Student: The target is tRNA threonylcarbamoyladenosine biosynthesis protein TsaE, from Bacteroidota.

Target sequence: MILNASSVSDLPGIAKQIVSHAGNTRIFLFYGDMGAGKTTLIKQLCNELDSSDNITSPTFSIVNEYAGPNKIYHFDFYRLKNQNEALDLGAEEYFYSGNYCFIEWPEKIPDLLPDNYIRVTIAQQADNSRNITVDKV

Starting minibinder: MPANSDYHEYLKSREVEFEEGDDSFRLEIEKYKRKDGSGELSYRLYLRRTDENGNSIISRVGVSDSDLDDLYERLAEFSEELAERARELIEELR

Tutor: All structures and outcomes here are computed predictions, not measurements.

Student: How does the N4K variant stack up against the starting binder, our first reference?

Tutor: Roughly level in predicted binding, so the reference stays. The binder's loop residue Asn4 only grazes target Glu92, and lysine finds no lasting partner despite its complementary charge.

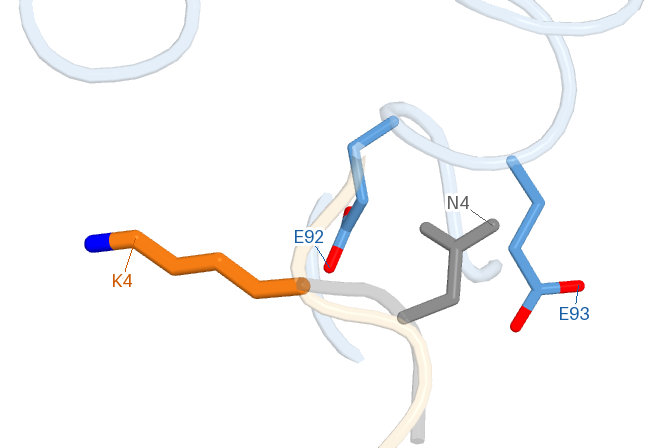
N4K near target Glu92 and Glu93, with the old side chain gray, the new one orange and target residues blue. Dashes in these pictures mark polar contacts in a single prediction; the description keeps to bonds found in a majority of the models.

Student: Do V63L and L75I strengthen the binder's hold?

Tutor: No, predicted binding stays roughly where it was, and neither is kept. Strand position 63 trades a faint touch on target Asp88 for packing against Glu85. Helix position 75 meets target Phe60 with either hydrophobic side chain.

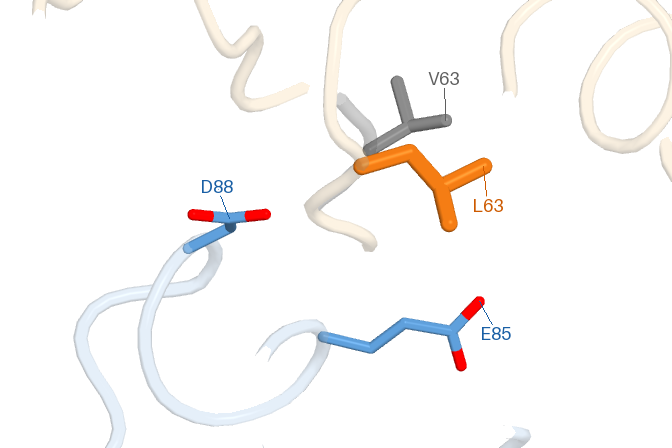
V63L with target Glu85 and Asp88.

Student: With R74H, F78W and L82M, would the complex be more or less stable?

Tutor: About equally stable in the prediction, so the reference stands. In the binder's helices, His74 hydrogen-bonds to target Arg79 and Trp78 reaches target Thr59 as well as Phe60, but Met82 loses Phe60. Gains and losses may cancel.

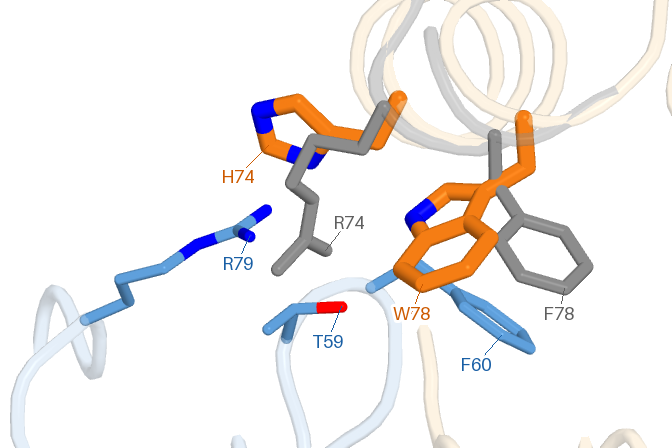
R74H and F78W with target Thr59, Phe60 and Arg79.

Student: How would a binder carrying Y7H and R60Q fare?

Tutor: Likely better, and it becomes the reference. Binder His7 hydrogen-bonds to target Glu92, which tyrosine hardly reached. Binder Gln60 gives up arginine's salt bridge to target Glu65 but bonds to the target's Leu89 backbone, keeping the strand pairing with Ile62 and Val63. Either replacement could be responsible.

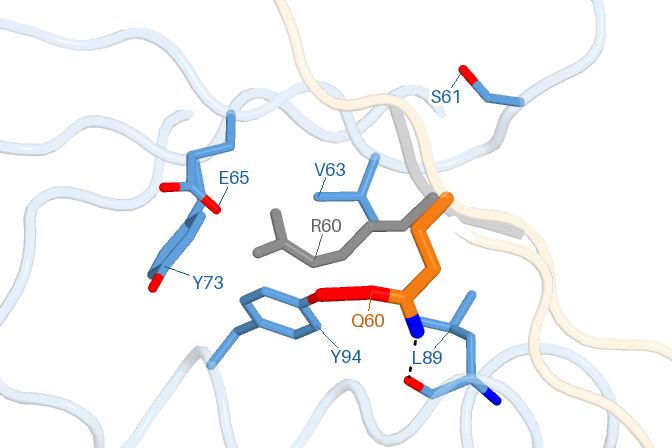
R60Q with target Val63, Glu65, Leu89 and Tyr94.

Student: How would you categorise H7K, H8Y and F78H together?

Tutor: Affinity-reducing, by prediction, so they are dropped. Binder Lys7 forms a salt bridge with target Glu92, and binder Tyr8 adds bonds to the target backbone. Binder His78 still meets target Phe60, but its more polar ring may suit that hydrophobic partner less well.

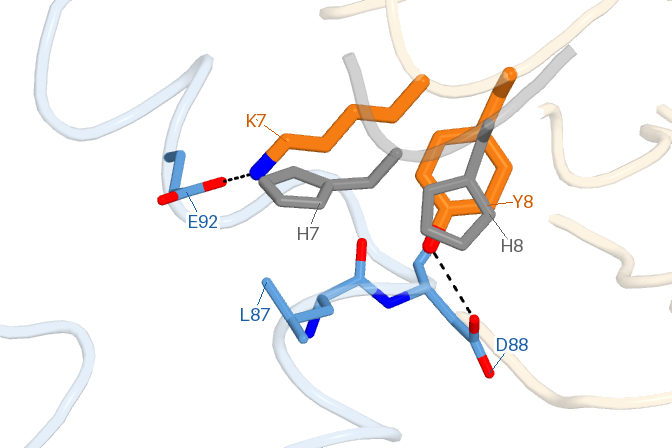
H8Y and H7K with target Leu87, Asp88 and Glu92.

Student: How do H7D, I57S and Q60P compare with the reference?

Tutor: Far behind it, with no reliable bound arrangement predicted. Proline lacks the backbone hydrogen used in strand pairing, serine offers target Tyr66 less to pack against, and aspartate could repel target Glu92. Any of these might contribute.

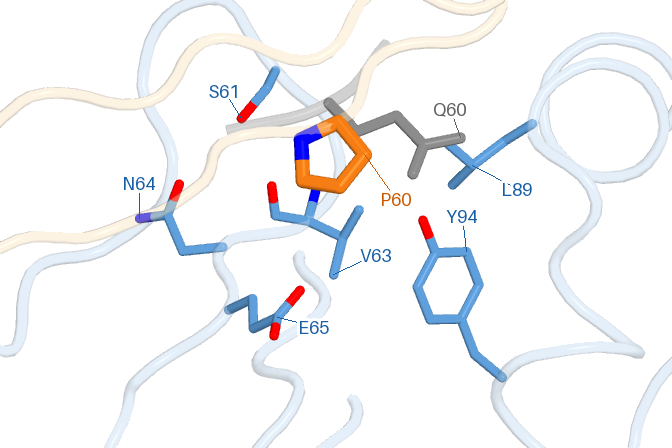
Q60P with target Val63, Glu65, Leu89 and Tyr94.

Student: Does D6K tighten the hold?

Tutor: No, modelled binding hardly moves, and the reference is unchanged. Neither side chain at this loop position makes lasting contact with the target.

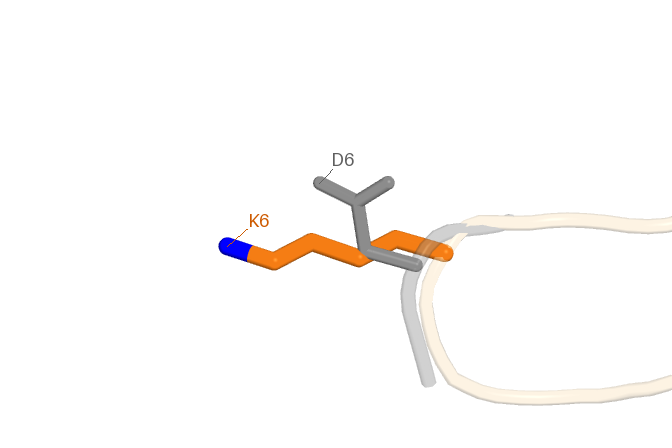
D6K, with no target residue close enough to draw.

Student: Would R44V, R74K and L82F make the complex more or less stable?

Tutor: Less stable, as modelled. The binder's strand residue Arg44 bonds to the target's Asp88 backbone and forms a salt bridge with Glu93, and valine does neither. Binder Lys74 also sits near the like charge of target Lys81, while binder Phe82 keeps the Phe60 contact. Poorer charge matching is a plausible cause.

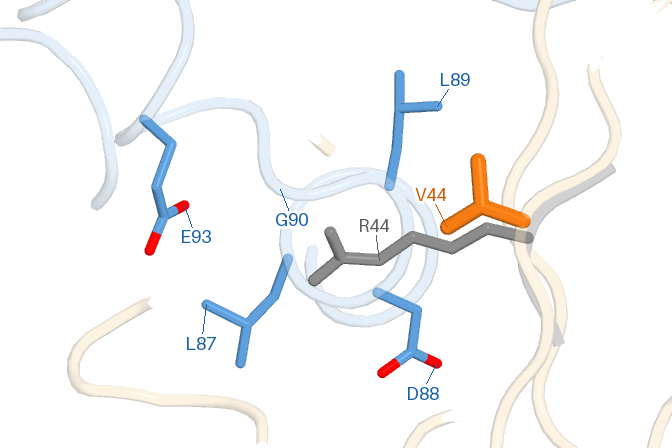
R44V with target Asp88, Leu89 and Glu93.

Student: Were the binder to carry S5N, how would it do?

Tutor: Likely on par with the reference, so serine stays. Asparagine turns a marginal contact with target Glu93 into a hydrogen bond, but on a loop that may be worth little more than bonding to water.

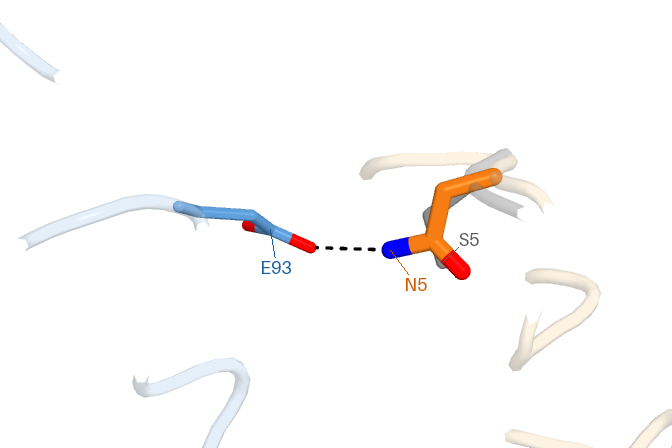
S5N with target Glu93.

Student: Is L47Y affinity-enhancing, reducing or neutral?

Tutor: Affinity-reducing, in the prediction. This strand position still touches target Phe60, but binder Leu82 no longer does. The bulkier tyrosine may disturb the hydrophobic cluster around that ring.

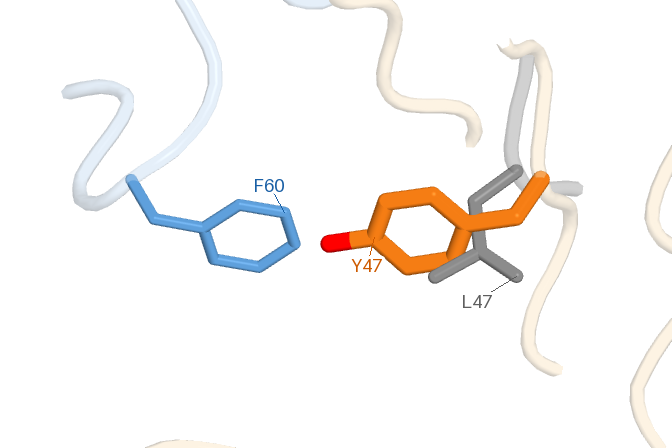
L47Y with target Phe60.

Student: Where does I90V stand against the reference?

Tutor: Ahead in predicted binding, and it is carried forward. Neither side chain at this helix position steadily touches the target. Elsewhere, binder Arg49 gains a bond to the target's Thr56 backbone, and binder Ile57 reaches target Ile55 and Ser57. The effect seems indirect, perhaps through the binder's own packing.

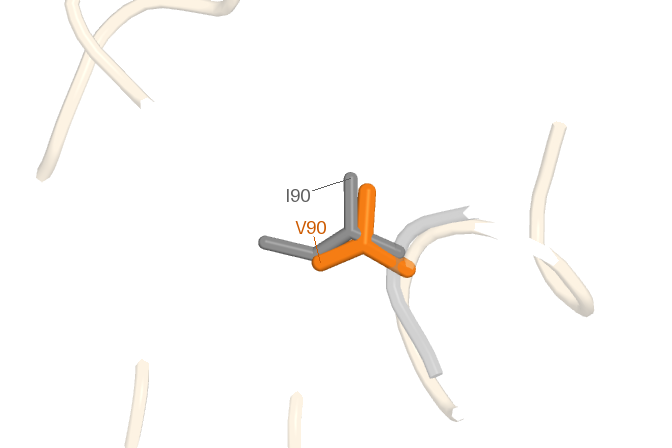
I90V, with no target residue close enough to draw.

Student: Does F78M strengthen binding?

Tutor: No, predicted binding gets much weaker. Binder Phe78 lies against target Pro58 and Phe60, whereas methionine retains only Phe60, and the contacts just gained by binder Arg49 and Ile57 vanish. A flat, rigid ring probably fits here better than a flexible chain.

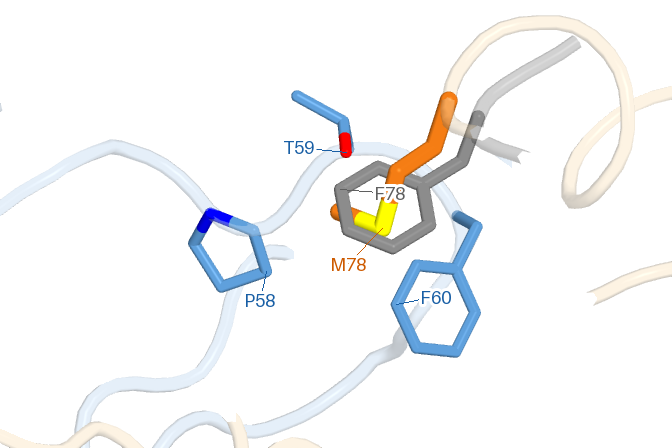
F78M with target Pro58, Thr59 and Phe60.

Student: What would D51E and S59D do to the complex's stability?

Tutor: It is predicted to be far less stable. Binder Ser59 packs against target Pro58 and hydrogen-bonds to Asn64; aspartate loses both and bonds to target Ser61. Binder position 51 also loses its packing against target Ile55. A charge beside target Phe60 may be costly, though the two replacements cannot be separated.

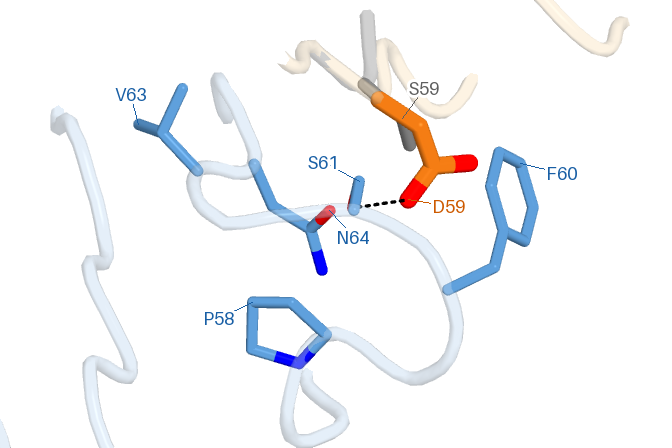
S59D with target Pro58, Phe60, Ser61 and Asn64.

Student: How would the binder fare with H8S and Q60W?

Tutor: Likely far worse than the reference. Binder Trp60 keeps the strand pairing and spreads onto target Tyr73, but loses glutamine's hydrogen bonds to target Leu89 and Tyr94. Binder Ser8, probably too short, gives up target Leu87 and Asp88. The added bulk apparently does not compensate.

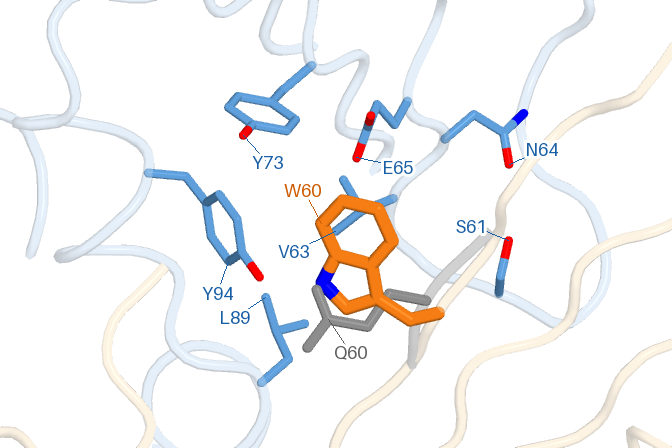
Q60W with target Val63, Glu65, Tyr73, Leu89 and Tyr94.

Student: Which category fits D6K, S42T and R94Q?

Tutor: Affinity-enhancing, as computed, and this variant becomes the reference. The binder's strand residue Thr42 rests against target Asp88 as serine did, and binder His8 now packs there too, while binder Gln60 lets go of target Tyr94. The two loop replacements make no steady contact. D6K alone was neutral earlier, but nothing isolates the source of the gain.

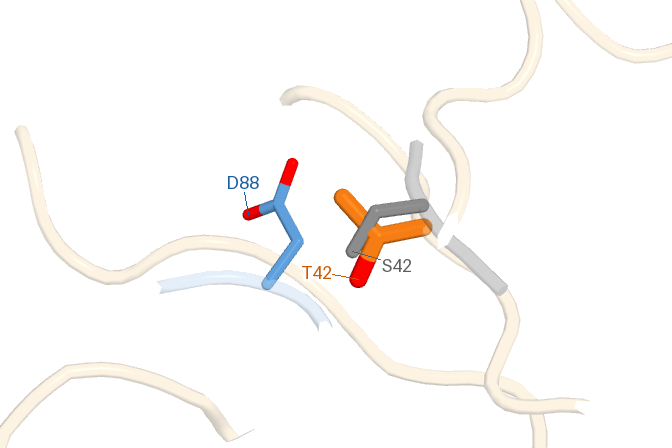
S42T with target Asp88.

Student: How does F78W stack up by itself?

Tutor: Behind the reference in predicted binding. Tryptophan keeps target Phe60 but loses Pro58, and binder Leu45 and Arg49 lose contacts too. The larger ring may fit poorly here. Its earlier neutral showing came with other replacements, against a reference that lacked these contacts.

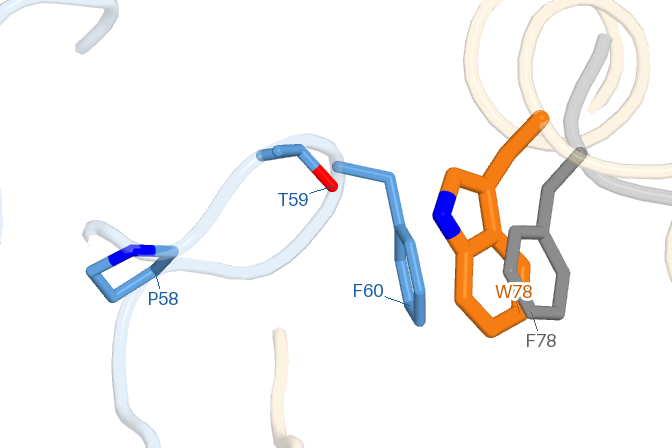
F78W with target Pro58, Thr59 and Phe60.

Student: Do T42S, I57M and Q60H improve the grip?

Tutor: No, binding is expected to be much weaker. Binder Ser42 still meets target Asp88, but binder Met57 loses target Ile55, Ser57 and Tyr66. Binder His60 bonds to target Glu65 and Tyr94 instead of the Leu89 backbone. Lost packing along this binder strand may be part of the cost.

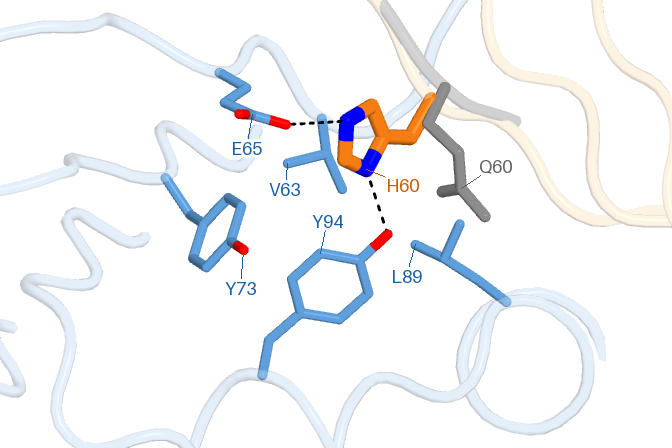
Q60H with target Val63, Glu65, Leu89 and Tyr94.

Student: If N55I, V61L and R74V went in, would the complex be more or less stable?

Tutor: Far less stable, by prediction. Binder Ile55 has no steady partner, binder Leu61 adds target Ser61, and binder Val74 swaps a like-charge neighbour, target Arg79, for packing against Phe60. Those contacts do not explain the drop, though binder Leu45 and Arg49 lose theirs, suggesting a shifted fit.

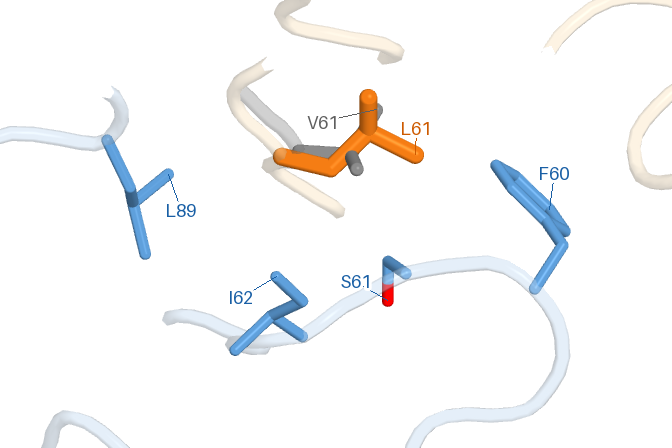
V61L with target Phe60, Ser61, Ile62 and Leu89.

Student: Which design is best overall?

Tutor: The one carrying D6K, Y7H, S42T, R60Q, I90V and R94Q. It is predicted to bind far better than the start, with a confidently modelled interface.

Final sequence: MPANSKHHEYLKSREVEFEEGDDSFRLEIEKYKRKDGSGELTYRLYLRRTDENGNSIISQVGVSDSDLDDLYERLAEFSEELAERARELVEELQ

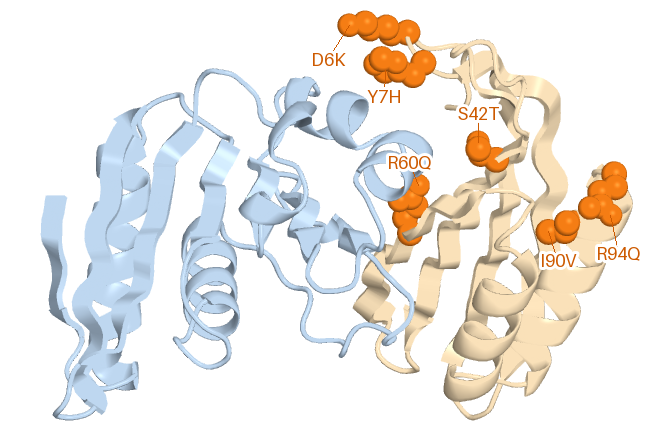
The final complex, with the target pale blue, the binder pale orange and side chains that differ from the start as orange spheres.

Student: What does this target want from a binder?

Tutor: The predictions favor a binder strand whose positions 58 and 60 pair with the backbone of target Ile62, Val63 and Glu65. Along it, they prefer branched, hydrophobic Ile57, small, uncharged Ser59, and Gln60 reaching the target's Leu89 backbone, though these preferences come from combined replacements.

They also favor surrounding target Phe60 with the binder's hydrophobic Leu45, Leu47, Val61, Leu75, Phe78 and Leu82, with Phe78 covering target Pro58 too. The target's acidic Asp88, Glu92 and Glu93 suit hydrogen-bonding or positive partners, here binder His7, His8, Arg34 and Arg44. Away from the interface, valine is preferred to isoleucine at binder position 90.

The clearest things to avoid in the binder are tyrosine at 47 and methionine or tryptophan at 78. Combined variants also caution against proline or aromatic rings at 60, aspartate at 59, and shortening His8 or Arg44. An extra contact alone does not ensure better predicted binding.